Scientist: The target is aspartate 1-decarboxylase: MLRSKIHRATVTETRLDYEGSITIDENLVEKSGMWNGEKVLVADVNNGNRFETYILPGKRGSGIIAINGASAHLCKEGDKVIIMGFELTDEPIRAHVLLVDGTNKISRELVY

The starting minibinder is: VKELVRRMQRMAFEMLTELRGRYWRAERRKERNGDSEEGRRDAAEIAMLRRMIRMLQDMIVMLHRIEEALNA

The two are predicted to dock like this:
Amino acid sequence: MLRSKIHRATVTETRLDYEGSITIDENLVEKSGMWNGEKVLVADVNNGNRFETYILPGKRGSGIIAINGASAHLCKEGDKVIIMGFELTDEPIRAHVLLVDGTNKISRELVY
Amino acid sequence: VKELVRRMQRMAFEMLTELRGRYWRAERRKERNGDSEEGRRDAAEIAMLRRMIRMLQDMIVMLHRIEEALNA
């Protein structure tokens, strides 16, 4: 079940010489309810690529969204991505969705 | 050194994924069991898992900072 989503965040960096992960401004991690080290699905809106990776916290307020490791081949700086965290349950849950602006600041929060 | 850090990161991510799954299953059991003896055992398990998860999260952050320093 979808638990958390960061919708249309802008990729700010791609870094190949790292272990596979996604570095996300810690403000977004906390506000979305995602966990440091959580496995997430990332979908690139611009090219349709999808991959799983793990969350690492980035500098607060920086707006960083860095695709690290081999998955960096699947995205380009400036691409829009959807970052999705799931719960292992078949019970209905309310999803917490963050909409962000072009600088990766929170513009709207939805719960449904 | 880099390969060792990456191996530690992979292990920590995998362990955290497993503990997170156990944590959510224990939460579900606690909800079903309520204030029973089984529910109190579930609450104790949840508390232990939270501590272990926090420790792994701290380790993951530290390993990432080491990785950044090595790539600087």
């Amino acid at each position: 079940m979808l638990r958390s989503k960061i919708h249309r965040a802008t990729v700010t960096e791609t870094r190949l010489d790292y272990e596979g992960s996604i570095t996300i401004d810690e403000n977004l991690v906390e506000k979305s309810g995602m966990w440091n080290g959580e496995k997430v699905l990332v979908a690139d809106v611009n090219n349709g690529n999808r991959f799983e990776t793990y969350i690492l916290p980035g500098k607060r307020g920086s707006g960083i969204i860095a695709i690290n490791g081999a998955s960096a081949h699947l995205c380009k700086e400036g691409d829009k991505v959807i970052i999705m965290g799931f719960e292992l349950t078949d019970e209905p849950i309310r999803a917490h969705v963050l909409l962000v602006d072009g600088t990766n600041k929170i513009s709207r929060e939805l719960v449904y | 050194v880099k390969e060792l850090v990456r191996r530690m990161q992979r292990m920590a991510f995998e362990m955290l994924t497993e503990l997170r799954g156990r944590y959510w299953r224990a939460e579900r059991r606690k909800e079903r069991n309520g204030d029973s003896e089984e529910g109190r055992r579930d609450a104790a398990e949840i508390a232990m898992l939270r501590r272990m998860i926090r420790m792994l999260q701290d380790m993951i952050v530290m390993l990432h900072r080491i990785e950044e320093a090595l790539n600087a």

Colleague: Every structure and binding outcome here is predicted, and none is measured.

Scientist: Is the binder with Trp24Arg and Asn71Tyr better, worse or the same as the start?

Colleague: Predicted worse, so the start remains the baseline. On helix 1, Arg24 adds a salt bridge to target Glu87, which tryptophan lay against, but brings positive charge near target Arg3. On helix 2, Tyr71 keeps asparagine's hydrogen bond to the target Asp17 backbone. Repulsion may hurt, though the changes aren't separated.

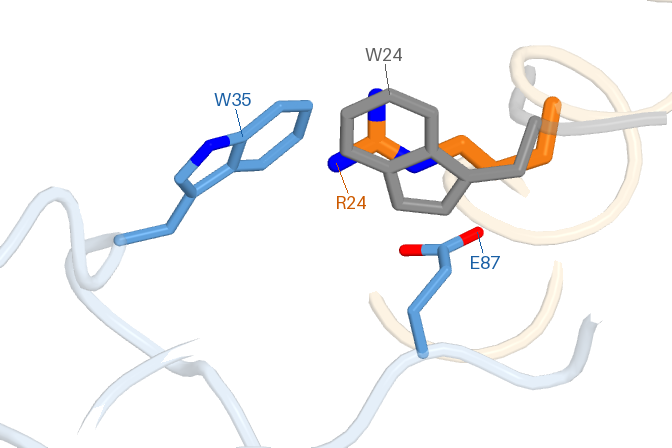
Trp24Arg beside target Trp35 and Glu87, with the old side chain gray, the new one orange and target residues blue. In every panel, a dashed line is a polar contact in that particular model; some don't hold up in repeat predictions, and the text doesn't count them.

Scientist: Quick check on Arg6Glu with Phe13Val: gain, loss or wash?

Colleague: A predicted loss. Binder Arg6 forms a salt bridge with target Asp17, whereas glutamate loses it and puts like charge near target Glu19. Binder Phe13 rests on target Gly37, Tyr54 and Leu56, of which the smaller valine reaches only Tyr54. Either helix 1 change could be responsible.

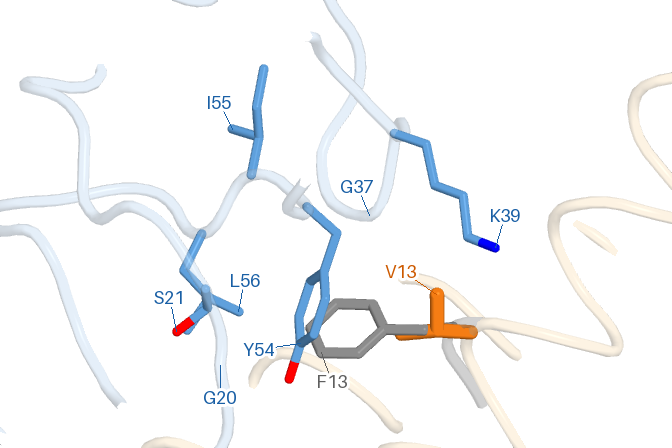
Phe13Val among target residues including Gly37, Tyr54 and Leu56.

Scientist: Does Glu68Asp leave affinity intact?

Colleague: Yes, predicted affinity holds, and the baseline stays. On helix 2, Glu68 only grazes target Arg15 and Tyr18. The shorter aspartate hydrogen-bonds to that tyrosine, but binder His64 loses its bond to target Thr23, perhaps cancelling the benefit.

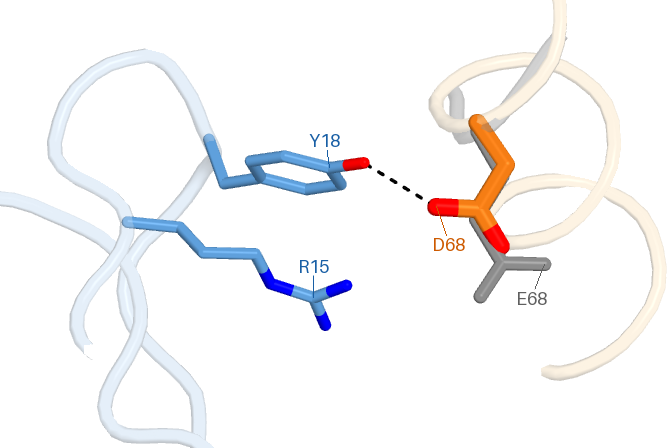
Glu68Asp beside target Arg15 and Tyr18.

Scientist: Would you call Arg6Lys a stronger or weaker binder?

Colleague: Neither; it is predicted to be comparable and isn't kept. Lysine gives up arginine's hydrogen bond to the target Asp17 backbone but preserves the salt bridge. Positive charge may be what counts beside this acidic loop.

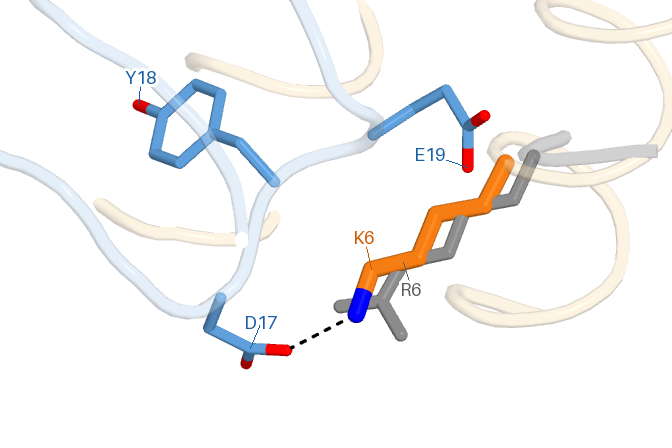
Arg6Lys beside target Asp17, Tyr18 and Glu19.

Scientist: What would you anticipate from Tyr23Gln?

Colleague: Essentially no change in predicted binding, so tyrosine stays. Its ring on helix 1 lies against target Trp35, while glutamine finds no lasting partner. Binder Leu16 now touches that tryptophan, possibly compensating, although binder Arg20 loses its salt bridge to target Glu38.

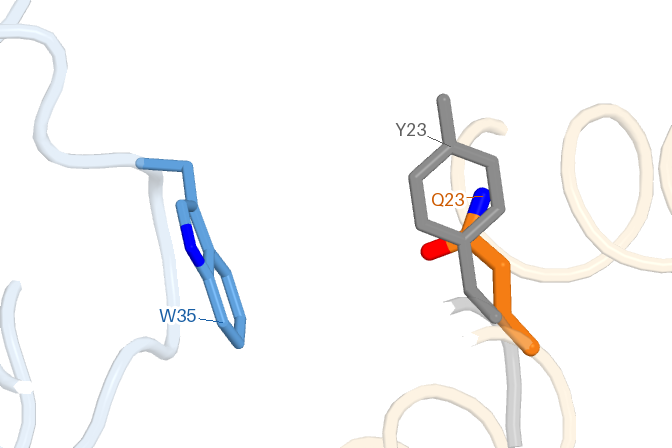
Tyr23Gln beside target Trp35.

Scientist: How would you classify Gln57His: enhancing, neutral or detrimental?

Colleague: Detrimental to predicted affinity. From helix 2, Gln57 hydrogen-bonds to the backbone of target Asn36. Histidine touches target Trp35 and Asn36 but lacks that bond, suggesting that the ring's extra contact cannot replace a well-placed amide.

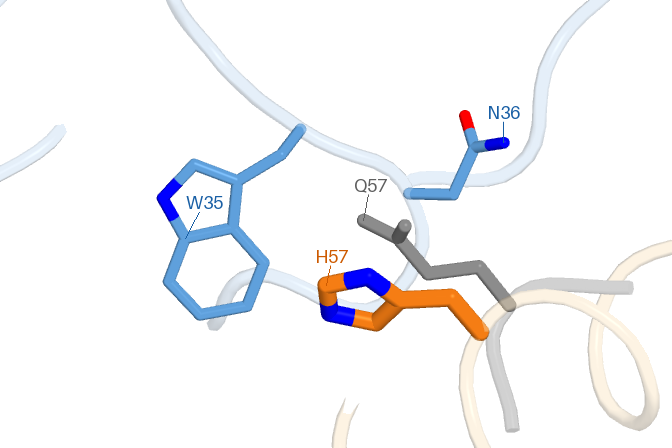
Gln57His beside target Trp35 and Asn36.

Scientist: Is His64Gln better, worse or the same as the baseline?

Colleague: Better in the prediction, and it becomes the baseline. On helix 2, histidine touches target Tyr18 and Leu56 and hydrogen-bonds to target Thr23. Glutamine keeps the leucine contact and bonds to the target Pro57 backbone instead, which may suit its flexible amide. Salt bridges also appear from binder Arg32 to target Glu91 and from binder Glu68 to target Arg15.

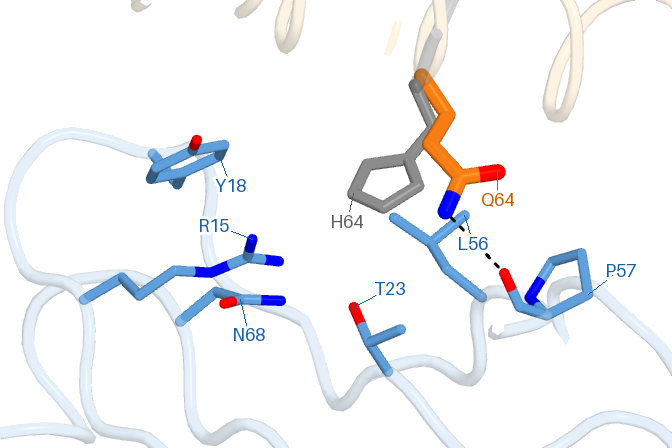
His64Gln among target residues including Tyr18, Thr23, Leu56 and Pro57.

Scientist: Arg6Phe with Leu19Ala: gain, loss or wash?

Colleague: A computed loss. Phenylalanine still lies against target Tyr18 and Glu19, but cannot supply arginine's salt bridge or hydrogen bond to target Asp17. Binder position 19 has no stable target contact either way. The lost charge is a plausible cause, though alanine could affect the binder's own helix packing.

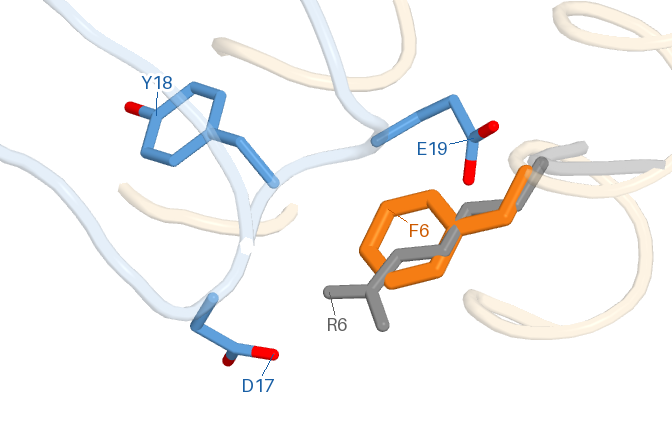
Arg6Phe beside target Asp17, Tyr18 and Glu19.

Scientist: Do Lys2Gln, Arg20Tyr and Gln64Gly together leave affinity intact?

Colleague: Predicted affinity actually increases, and all three enter the baseline. On helix 1, Tyr20 gives up arginine's salt bridge to target Glu38 but still lies against it and target Trp35. It also moves a backbone hydrogen bond from target Phe86 to target Asn36 and removes a positive charge near target Arg3. Gln2 loses lysine's salt bridge to target Asp17, and Gly64 loses glutamine's contacts. Tyrosine therefore seems the likeliest contributor, but this step doesn't isolate it.

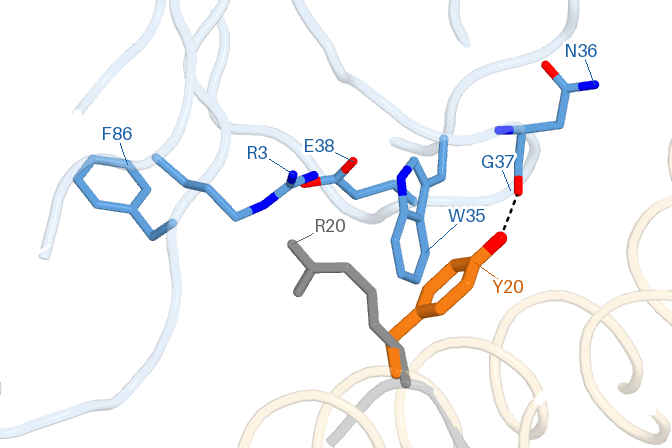
Arg20Tyr among target residues including Arg3, Trp35, Asn36 and Glu38.

Scientist: Would Phe13Asn, Tyr23Met and Arg28Ile make a stronger or weaker binder?

Colleague: Far weaker, by prediction. In the baseline, Phe13 covers target Ser21, Gly37, Tyr54 and Leu56, Tyr23 meets target Trp35, and Arg28 pairs with target Glu87. The variant has no reliable placement, so its contacts are unknown. Removing both rings and the charge may strip too much from helix 1.

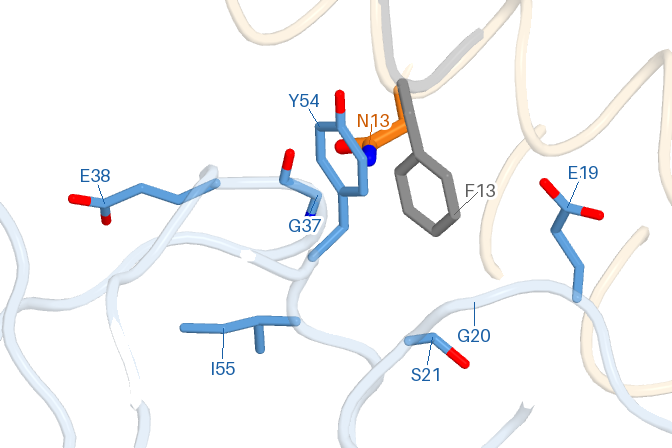
Phe13Asn laid onto the baseline's pose, near target Ser21, Gly37 and Tyr54.

Scientist: What would you expect from Phe13Glu with Glu31Gln?

Colleague: A large predicted decline. Gln31 removes a like charge near target Glu91, but Glu13 puts a carboxylate where a nonpolar ring lay. Burying that charge is probably costly, though the modelled complex is too uncertain to show it.

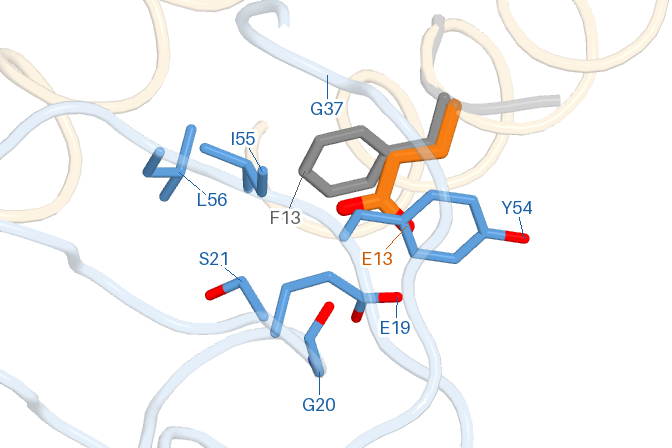
Phe13Glu laid onto the baseline's pose, near target Glu19, Tyr54 and Leu56.

Scientist: Is Arg10Ser with Phe13Met enhancing, neutral or detrimental?

Colleague: Strongly detrimental to computed affinity. Serine loses arginine's salt bridge to target Glu19 and hardly reaches it. Methionine is hydrophobic, yet of the ring's partners it retains only target Tyr54. This patch may need a broad, flat side chain, although the lost salt bridge could matter as much.

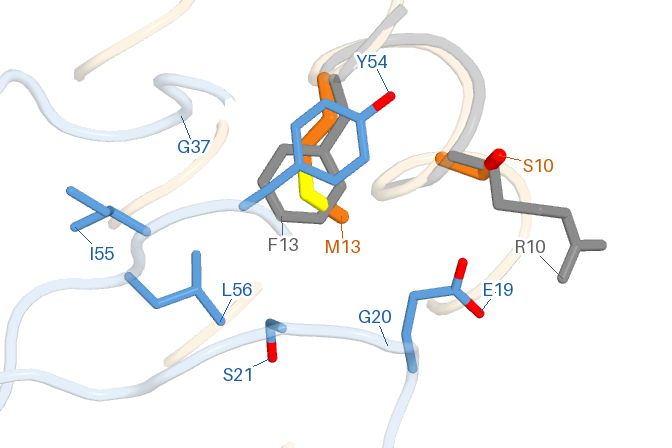
Phe13Met and Arg10Ser near target Glu19, Gly37, Tyr54 and Leu56.

Scientist: Is Arg28Gln with Glu67Asp better, worse or the same?

Colleague: Predicted to be far worse. Binder Arg28 pairs with target Glu87, while Glu67 on helix 2 touches target Tyr18 and hydrogen-bonds to the target Glu19 backbone. Glutamine lacks the charge and aspartate may lack the reach, but without a dependable pose that remains conjecture.

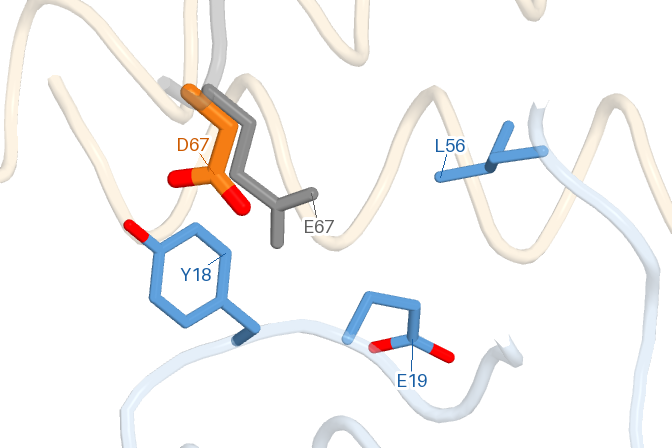
Glu67Asp beside target Tyr18, Glu19 and Leu56.

Scientist: And Trp24Ile with Glu68Lys: gain, loss or wash?

Colleague: A large predicted loss. Binder Trp24 spans target Arg3, Trp35, Glu38 and Glu87, a surface isoleucine probably cannot cover. Binder Glu68 pairs with target Arg15, which lysine might repel. The variant cannot be placed with confidence, so neither explanation is confirmed.

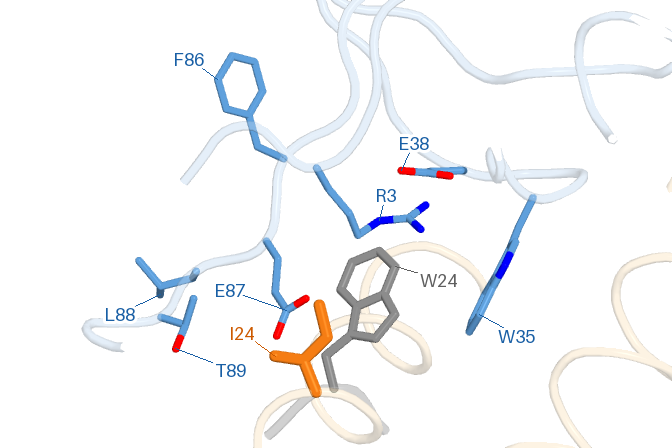
Trp24Ile laid onto the baseline's pose, near target Arg3, Trp35, Glu38 and Glu87.

Scientist: Does Glu67Ile leave affinity intact?

Colleague: Yes, modelled affinity is about the same, and the baseline stays. Isoleucine loses the hydrogen bond to the target Glu19 backbone but still rests on target Tyr18, so nonpolar contact may suffice. Binder Arg6 also shifts from target Asp17 to a salt bridge with target Glu19.

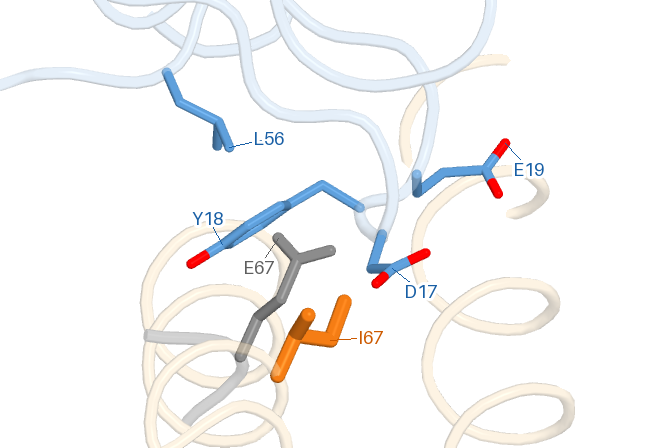
Glu67Ile beside target Asp17, Tyr18, Glu19 and Leu56.

Scientist: Would Gly64Gln together with Glu67Ile be stronger or weaker?

Colleague: Stronger in the prediction, and both are kept. Gln64 reaches target Tyr18 and Leu56 where glycine had no lasting contact, and Ile67 again trades its predecessor's hydrogen bond for simple contact with that tyrosine. Since Glu67Ile alone is neutral, restoring glutamine appears to supply the gain, at least alongside isoleucine.

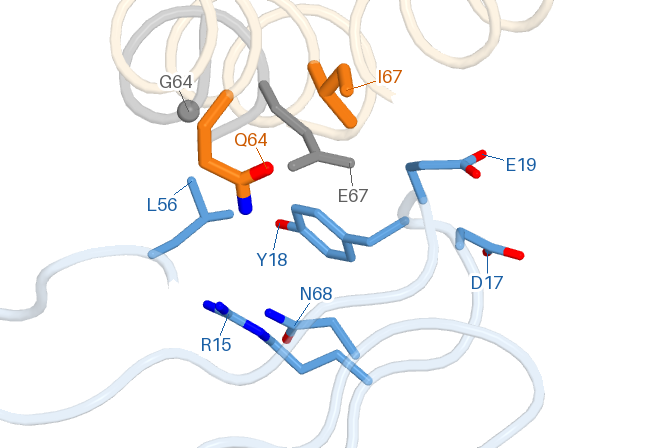
Gly64Gln and Glu67Ile near target Tyr18, Glu19 and Leu56.

Scientist: Which design is best overall?

Colleague: That one, carrying Lys2Gln, Arg20Tyr, His64Gln and Glu67Ile. It is predicted to bind far better than the start, with a confidently modelled interface. Its sequence is: VQELVRRMQRMAFEMLTELYGRYWRAERRKERNGDSEEGRRDAAEIAMLRRMIRMLQDMIVMLQRIIEALNA

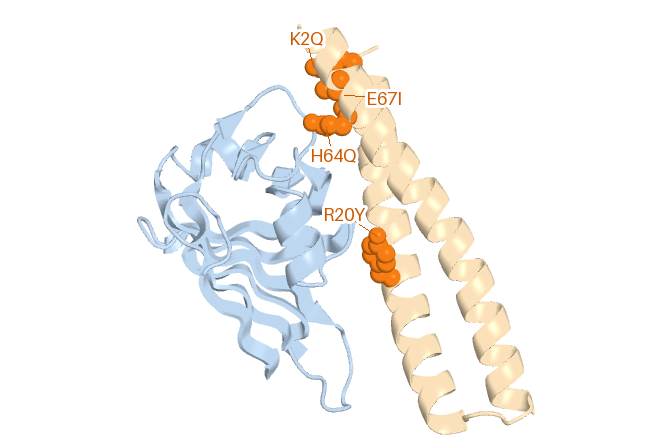
The final complex, with the target pale blue, the binder pale orange and side chains that differ from the start as orange spheres.

Scientist: So what does this target want from a binder?

Colleague: The predictions favor aromatic side chains along helix 1: Phe13 against target Tyr54 and Leu56, Tyr20 against target Trp35 and Glu38, and Trp24 against target Arg3 and Glu87. They favor positive charge on either side, at binder positions 6 and 10 for the target's Asp17 to Glu19 loop, and at 28 and 32 for target Glu87 and Glu91. On helix 2, they favor Gln57 by target Asn36 and Gln64 by target Tyr18 and Leu56, with isoleucine tolerated at 67.

They argue against histidine at binder position 57, losing the positive charge at 6, and replacing Trp24 or Phe13. Every variant lacking Phe13 fares worse, although the evidence for that position, as for 24 and the losses at 6, comes from combined changes.